User: How does this antibody Fv sit on Arabidopsis thaliana prefoldin subunit 5 (PFD5)?

Target: MASSSSRGEMEKMGIDQLKALKEQADLEVNLLQDSLNNIRTATVRLDAAAAALNDLSLRPQGKKMLVPLTASLYVPGTLDEADKVLVDIGTGYFIEKTMDDGKDYCQRKINLLKSNFDQLFEVAAKKKSVADEAGMVLQAKVKQLTAATTS

Starting design: VH: EVQLVESGGGLVRPGRSLRLSCTVSGFTFGDYAMSWVRQAPGKGLEWISFIRSKAYGGTTEYAASVKGRFTISRDDSKNIAYLQMNSLKTEDTAVYYCARDEDYGIYWDGYFDLWGQGTTVTVSS VL: DIQMTQSPSSLSASVGDRVTITCRTSQGISSALAWYQQKPGKAPKLLIFDASSLESGVPSRFSGSGSGTVFTLTISSLQPEDFAAYYCQQFNSYPLTFGQGTRLEIK

Predicted structure:
């Protein structure tokens, strides 16, 4: 009946068991951190797309500002159709939406990504705590062993 | 061929337990979120549970009607999703479908582009 | 929980007719709505996602529209194979919820 939050349970583990626990926890933390970075990158891209759609909807015709293409937003290449955009739906297909529908889509996805980030961050933080605690117990055990052999 | 196949349904008495399996083939299961949706005889569809991919935390959601009694899980190495159903009630009688969430990458939108054919659970005394 | 109400609950129509099914939500869901077709004894099949986007392989006679709290599914020219139940489903927030269904009978 071991608890991942119990330092006493970790101090009962052998050095090899602690190394395995720390190694597995570190690998899981790295995977989760990669996923968090993917979410952060997508959120930044959607924020930029939403800002670009907002600028276009204010003064789309006659304005010299061209909106750069992003991973999630493409303007079809005519200023005459500035009230419609192509949206990347994440399947390799793009769909046509009005500017208002495009802004709504971006905001819905941003809200979803922020919620998913928060949930995933909690999971990663718990796994990181396990890795850190295992590392501290392991270091203490190695230090005790080294001191015993030198004396 | 891309498919989901449910199994493990049957007749059980109230208060007992049953575990459903959803076997996945034709796509990389580990990349997808999965749900269970049920349909009581002559009734509409009811979403009951959801599990995210492990790369995105493997976190779960439950409908109030089953929370605390049902547990969704996944074994990506076997390409199987599970629904453990405890403390079964007669109102749990339904066809149970597993369904794939349309999730490419980092979105979990919650609509379902692929469904299994269902497995029937009958809870009767 | 977001309640989903479909109308009508059932209808009969002839081949070639234009059919419209309405889904109303108890609160705004932006465009986070899907439509499914379910034939007797079969699993549901996705028709429309994101309120108006047609799933691959679905005939173009199916279309969806709406935003916020009122959504419609339209079949522009009814075919014999369209006899089925139809469900709307919101994916704006958990728990995910479905409409009660609309049964379409072909005369």
């Amino acid at each position: 009946m071991a608890s991942s939050s119990s330092r006493g349970e970790m101090e009962k583990m052998g050095i090899d068991q602690l190394k395995a626990l720390k190694e597995q926890a570190d690998l899981e933390v790295n995977l989760l951190q990669d996923s968090l970075n993917n979410i952060r990158t997508a959120t930044v891209r959607l924020d930029a797309a939403a800002a670009a759609l907002n600028d276009l909807s204010l003064r789309p015709q006659g304005k010299k500002m061209l909106v750069p293409l992003t991973a999630s937003l493409y303007v079809p290449g005519t200023l005459d159709e500035a009230d419609k955009v192509l949206v990347d739906i994440g399947t390799g297909y793009f769909i046509e939406k009005t500017m208002d529908d495009g802004k709504d889509y971006c905001q819905r996805k941003i809200n979803l990504l922020k919620s998913n980030f928060d949930q995933l961050f909690e999971v990663a933080a718990k796994k990181k705590s396990v890795a850190d605690e295992a590392g501290m117990v392991l270091q203490a055990k190695v230090k005790q062993l080294t001191a015993a052999t030198t004396s | 061929e891309v498919q989901l196949v449910e199994s493990g349904g049957g007749l059980v008495r109230p208060g007992r337990s049953l575990r459903l399996s959803c076997t996945v083939s034709g796509f990389t299961f580990g990349d997808y979120a999965m749900s269970w949706v049920r349909q009581a005889p002559g009734k509409g569809l009811e979403w009951i549970s959801f599990i995210r991919s492990k790369a995105y935390g493997g976190t779960t959601e439950y409908a109030a009607s089953v929370k605390g009694r049902f547990t969704i899980s996944r074994d990506d190495s076997k390409n199987i999703a599970y629904l453990q159903m405890n403390s079964l009630k007669t109102e749990d009688t339904a066809v149970y479908y597993c369904a794939r969430d349309e999730d490419y990458g980092i979105y979990w939108d919650g609509y379902f582009d692929l469904w299994g054919q269902g497995t029937t659970v009958t809870v009767s005394s | 929980d977001i309640q989903m109400t479909q109308s009508p609950s059932s209808l009969s129509a002839s081949v070639g007719d234009r059919v419209t099914i309405t889904c109303r939500t108890s609160q705004g869901i932006s465009s986070a709505l899907a439509w499914y077709q379910q034939k007797p004894g079969k699993a549901p099949k996705l028709l429309i996602f994101d309120a108006s986007s047609l799933e691959s392989g679905v005939p173009s006679r199916f279309s969806g529209s709406g935003s916020g709290t009122v959504f419609t599914l339209t079949i522009s020219s009814l075919q014999p194979e369209d006899f089925a139940a139809y469900y709307c489903q919101q994916f704006n927030s958990y728990p995910l919820t479905f409409g009660q269904g609309t049964r379409l009978e072909i005369k």

Model: It lies mainly against helices. H: and L: mark heavy- and light-chain residues, unprefixed residues are the target's, and numbering is sequential along each chain.

In CDR-H3, H:Ile106 nestles against Asn38, Ile39, Ala42 and Leu113, while H:Asp109 forms salt bridges with Arg108 and Lys109. CDR-H2 reaches Ser35, Ile39 and Gln119. L:Asp50 pairs with Lys97 and Arg108, and L:Phe49 rests on Ile89. All structures and binding outcomes here are computed predictions, not measurements.

User: Take leucine in place of H:Ala55, whose backbone hydrogen-bonds to Ser35, and glutamate in place of H:Asp109. Is this mutant predicted to bind worse?

Model: No, they're comparable, so the start remains the working design. The backbone bond, which needs no particular side chain, survives. The glutamate pairs only with Lys109.

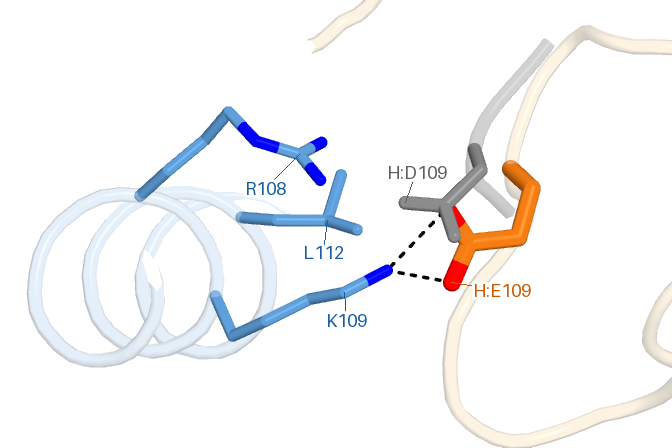
Glutamate (orange) in place of H:Asp109 (gray), with target Arg108, Lys109 and Leu112 in blue. Throughout, dashed lines are the polar contacts of just the one model drawn; the text goes by what most predictions agree on, which may be fewer bonds.

User: Combine that glutamate with tyrosine in place of H:Glu102, which grazes Thr91, and threonine in place of H:Asp103, which has no lasting contact. True or false: predicted binding weakens.

Model: False; it is roughly equal. The pose shifts and the glutamate meets Tyr105 and Lys109, but L:Asp50 loses Arg108. Gains and losses may cancel.

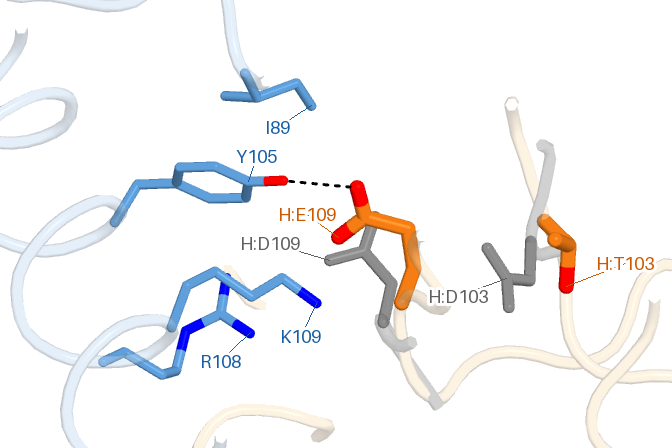
Glutamate at H:109 and threonine at H:103 near Tyr105 and Lys109, with the old binder overlaid on the new pose.

User: With the same glutamate plus arginine in place of H:Asp31, which is off the interface, does predicted binding go down?

Model: No, it stays level. The glutamate keeps both salt bridges, and the arginine finds no partner.

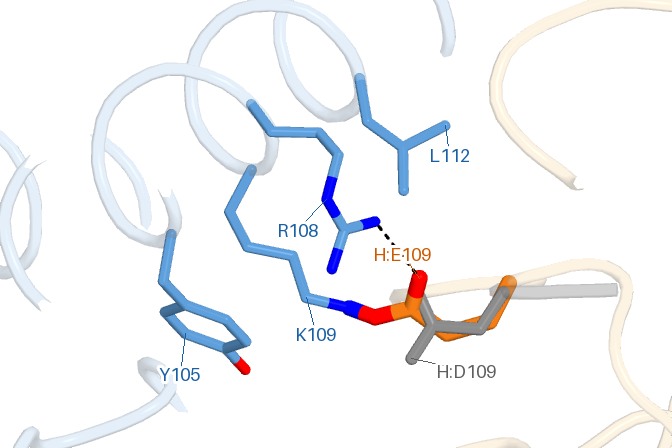
Glutamate at H:109 beside Tyr105, Arg108, Lys109 and Leu112.

User: Describe the effect of that glutamate plus another in place of L:Ser53, which brushes Ile95.

Model: Predicted affinity holds steady. Both bridges remain and L:Glu53 leans on Ile95, though a charged group probably gains little from a nonpolar neighbor.

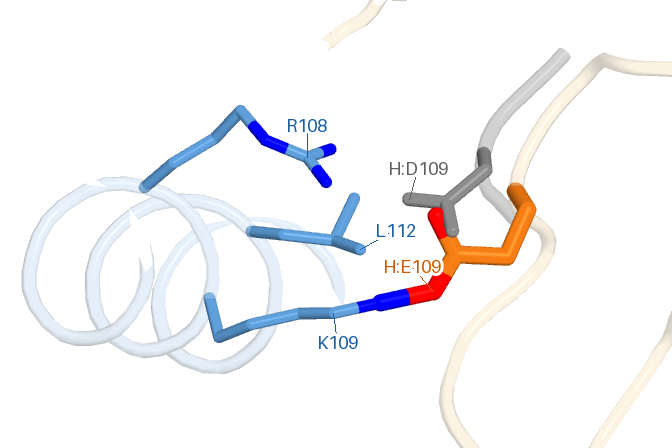
Glutamate at H:109 with Arg108, Lys109 and Leu112.

User: Pair H:Glu109 with arginine in place of L:Ser30, which just reaches Asp104. Is this mutant worse?

Model: Yes, its predicted binding is worse. The arginine forms a salt bridge with Asp104 and a hydrogen bond with Gln107, but the pose moves, H:Glu109 misses Arg108, and H:Ile106 leaves Asn38. The rearrangement may cost more than the new bonds return.

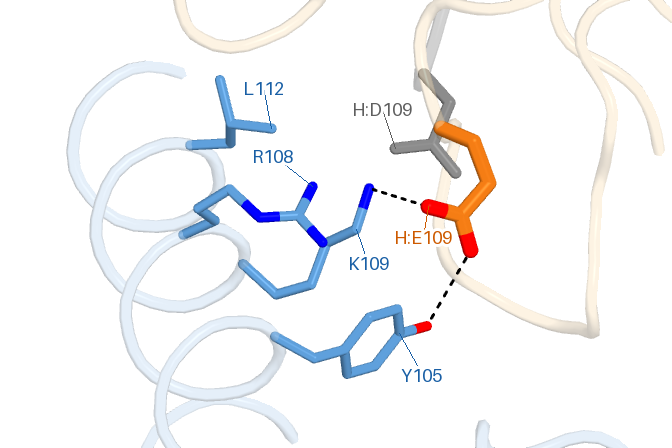
Glutamate at H:109 among Tyr105, Arg108, Lys109 and Leu112.

User: Pair H:Glu109 with tryptophan in place of H:Tyr111, which has no stable contact. True or false: this binds less tightly.

Model: False; it is predicted to bind more tightly, and both replacements enter the working design. The glutamate keeps both bridges and lies against Leu112. H:Ile106 and H:Tyr107 gain backbone hydrogen bonds to Asn116, and H:Tyr107 reaches Leu46. The tryptophan has no stable contact either, so it may help shape the loop, but neither replacement is tested alone.

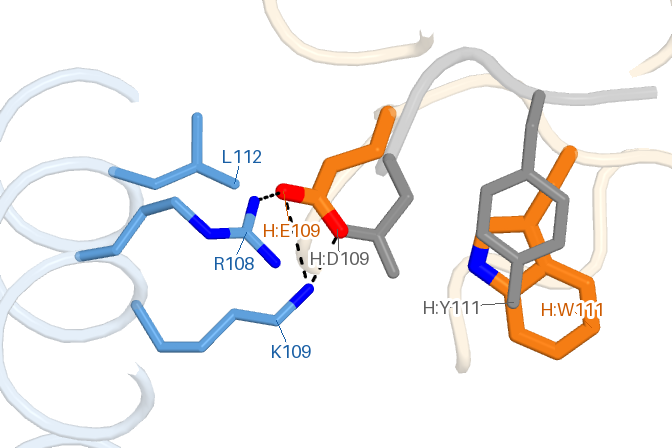
Glutamate at H:109 and tryptophan at H:111, with Arg108, Lys109 and Leu112.

User: Neither H:Gly58 nor H:Trp111 steadily touches the target. With glutamate and tyrosine in their respective places, does predicted binding drop?

Model: Yes, slightly. Neither newcomer makes contact, and H:Ile106 loses its bond to Asn116, suggesting an indirect effect.

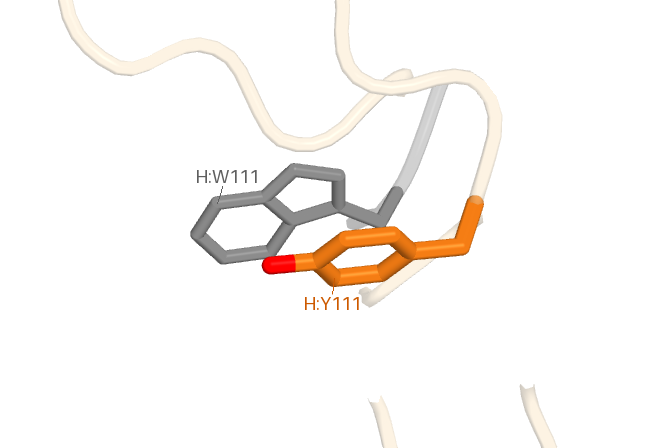
Tyrosine in place of H:Trp111, with no target residue close enough to draw.

User: What follows from isoleucine in place of H:Thr59, which skims Val123?

Model: Predicted affinity rises, and this becomes the working design. Isoleucine packs against Gln119 and Val123, while CDR-H3 trades some contacts. This lone replacement earns the credit, probably because a larger nonpolar side chain covers that helix surface better.

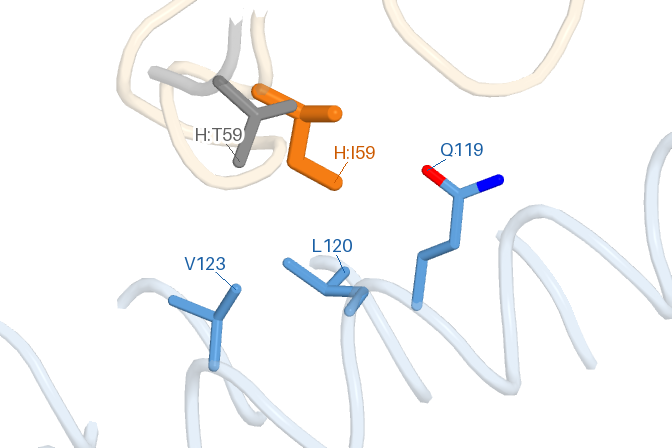
Isoleucine at H:59 with Gln119, Leu120 and Val123.

User: Put threonine back in place of H:Ile59 and tyrosine in place of H:Trp111, which now rests on Ile89. Add arginine in place of the noncontacting H:Glu61. Is predicted binding worse?

Model: Yes, worse. The arginine only grazes Gln119, and both reverted positions lose their packing, a likely cause.

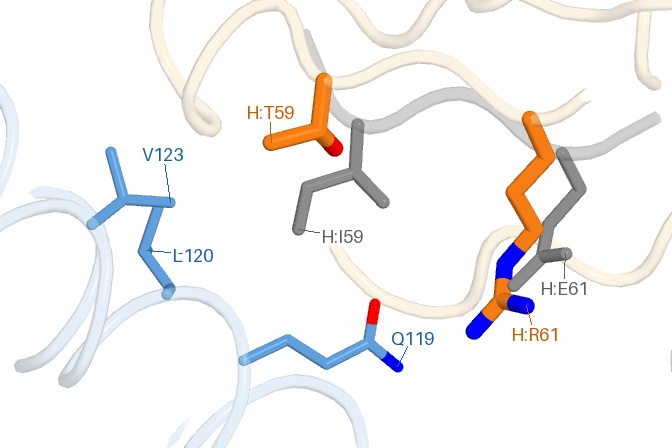
Threonine at H:59 and arginine at H:61, with Gln119, Leu120 and Val123.

User: Try tyrosine in place of H:Arg52, now lightly touching Asn116 and Gln119, with arginine in place of H:Ile59 and tyrosine in place of H:Trp111. True or false: binding weakens.

Model: True, it is predicted to bind far less tightly. No reliable pose emerges, so contacts cannot explain the loss.

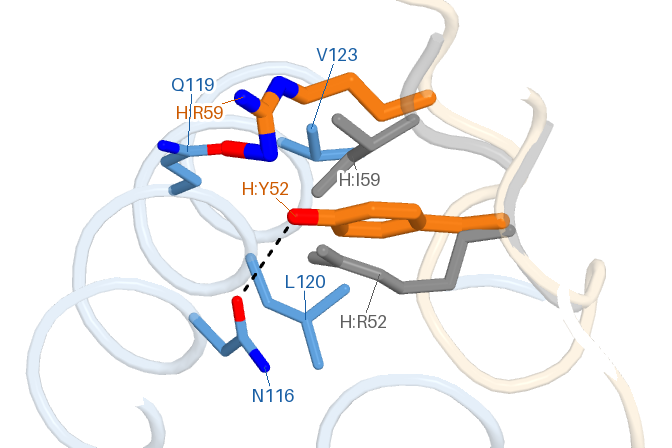
Arginine at H:59 and tyrosine at H:52, with Asn116, Gln119 and Val123.

User: H:Ile106 touches Asn38, Ile39 and Leu113. With leucine in its place, plus the reversions to H:Thr59 and H:Tyr111, does predicted binding go down?

Model: Yes, sharply. Leucine keeps only Asn38. The fall exceeds that of the earlier mutant with both reversions, suggesting that isoleucine's branching fits this spot better.

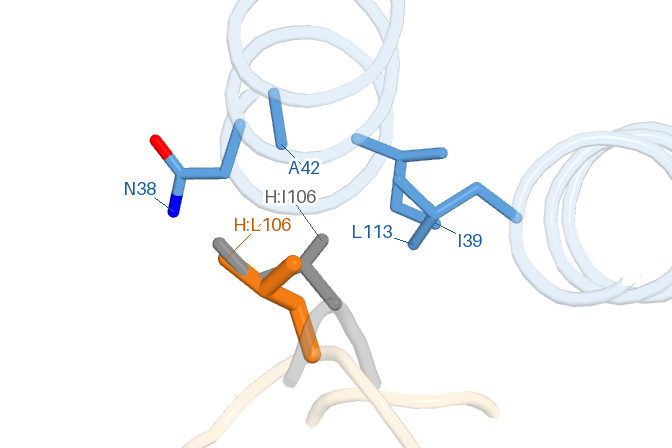
Leucine at H:106 with Asn38, Ile39, Ala42 and Leu113.

User: Describe the effect of those two reversions with tyrosine in place of H:Ala33, which sits clear of the target.

Model: Predicted affinity falls steeply. The reversions shed their packing again, and H:Tyr33 makes no lasting contact. It may crowd the binder's own loops, but the contacts don't explain so large a drop.

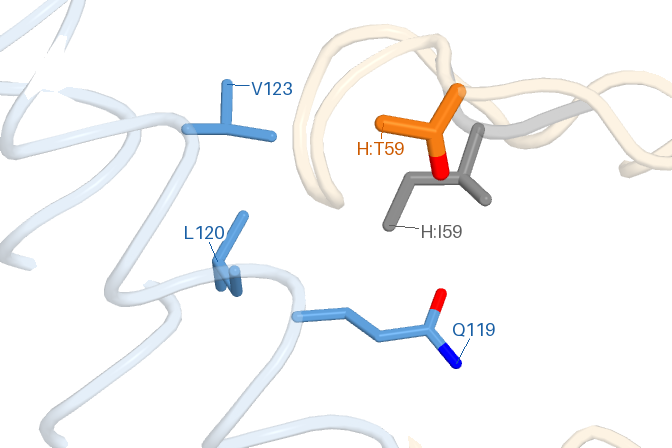
Threonine at H:59 with Gln119, Leu120 and Val123.

User: Take isoleucine in place of L:Ser53, at the edge of Ile95, plus glycine in place of H:Asp103 and threonine in place of L:Tyr94, both lacking steady contacts. Is predicted binding worse than the working design's?

Model: No, they're comparable. L:Ile53 settles on Ile95 as L:Phe49 leaves it, and H:Tyr104 gains Ile89 and Gly90 while H:Ile106 loses Asn38. It looks like an even trade, and nothing carries forward.

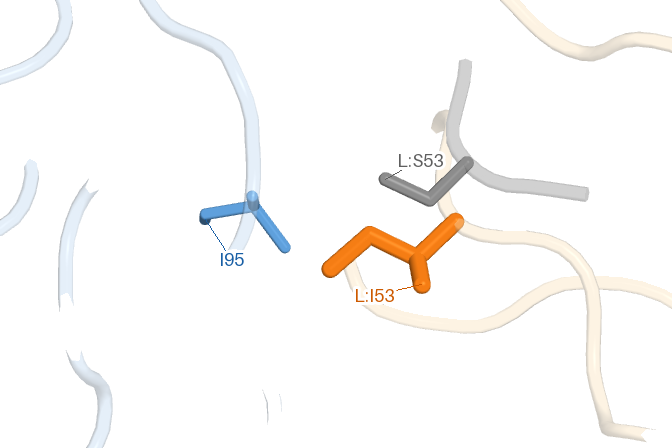
Isoleucine at L:53 beside Ile95.

User: Combine L:Ile53 with tyrosine in place of the noncontacting H:Gly58 and proline in place of H:Tyr104, which lies against Thr91. True or false: this binds less tightly.

Model: False; modelled binding is tighter, and all three join the working design. L:Ile53 covers both Ile89 and Ile95, H:Lys54 and H:Ala55 reach Leu31, and H:Ile106 regains its bond to Asn116. The tyrosine and proline make no steady contact but may restrain their loops. Since L:Ile53 also appears in a neutral mutant, credit goes to the combination.

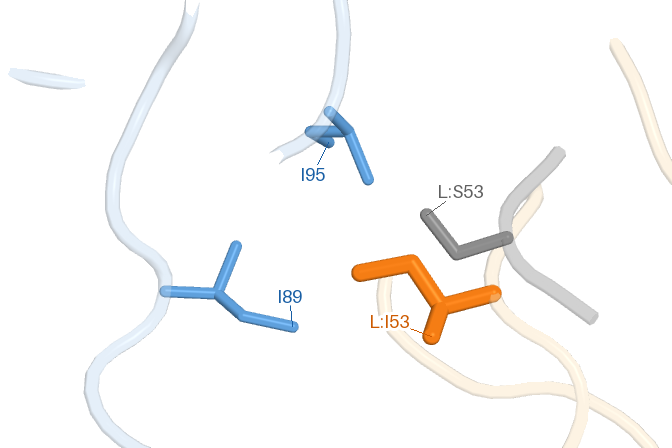
Isoleucine at L:53 with Ile89 and Ile95.

User: What follows from glutamate in place of L:Asp50, now paired with Arg108?

Model: Predicted affinity holds steady, so aspartate stays. Glutamate adds contact with Tyr105 and preserves the salt bridge, suggesting that either acid serves.

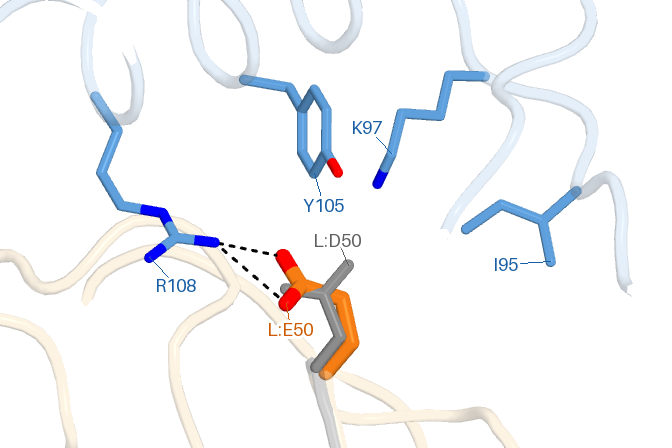
Glutamate at L:50 with Ile95, Lys97, Tyr105 and Arg108.

User: Which design comes out best, and what does this target want?

Model: The best is the working design: VH: EVQLVESGGGLVRPGRSLRLSCTVSGFTFGDYAMSWVRQAPGKGLEWISFIRSKAYGYITEYAASVKGRFTISRDDSKNIAYLQMNSLKTEDTAVYYCARDEDPGIYWEGWFDLWGQGTTVTVSS VL: DIQMTQSPSSLSASVGDRVTITCRTSQGISSALAWYQQKPGKAPKLLIFDASILESGVPSRFSGSGSGTVFTLTISSLQPEDFAAYYCQQFNSYPLTFGQGTRLEIK

It carries H:Tyr58, H:Ile59, H:Pro104, H:Glu109, H:Trp111 and L:Ile53. It is predicted to bind far better than the start, with moderate confidence in the modelled interface.

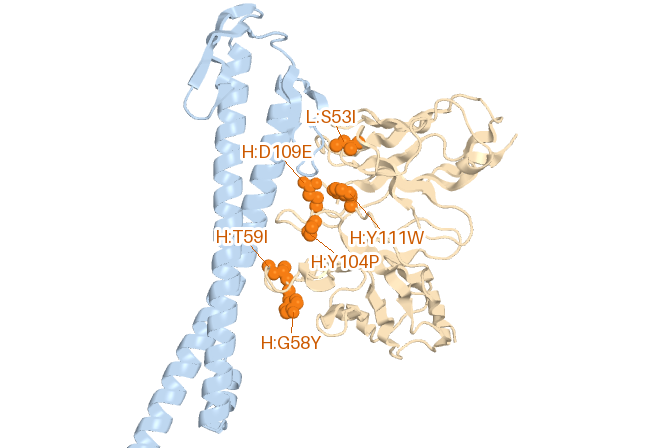
The final complex, with the target pale blue, the binder pale orange and the replaced side chains as orange spheres.

The predictions favor isoleucine at three sites: H:106 against Asn38, Ile39 and Leu113; H:59 against Gln119, Leu120 and Val123; and, in combination, L:53 against Ile89 and Ile95. Acids at H:109 and L:50 complement the basic patch of Arg108 and Lys109. The rings of H:Tyr56, H:Tyr107 and L:Phe49, never varied here, add packing, while backbone hydrogen bonds hold Ser35 and Asn116.

They also favor keeping H:Trp111, since every mutant reverting it fares worse, though always alongside other changes. With the same caveat, they argue against leucine at H:106, a bulky ring at H:33, H:Tyr52 together with H:Arg59, and arginine at L:30, whose new salt bridge comes with a displaced pose.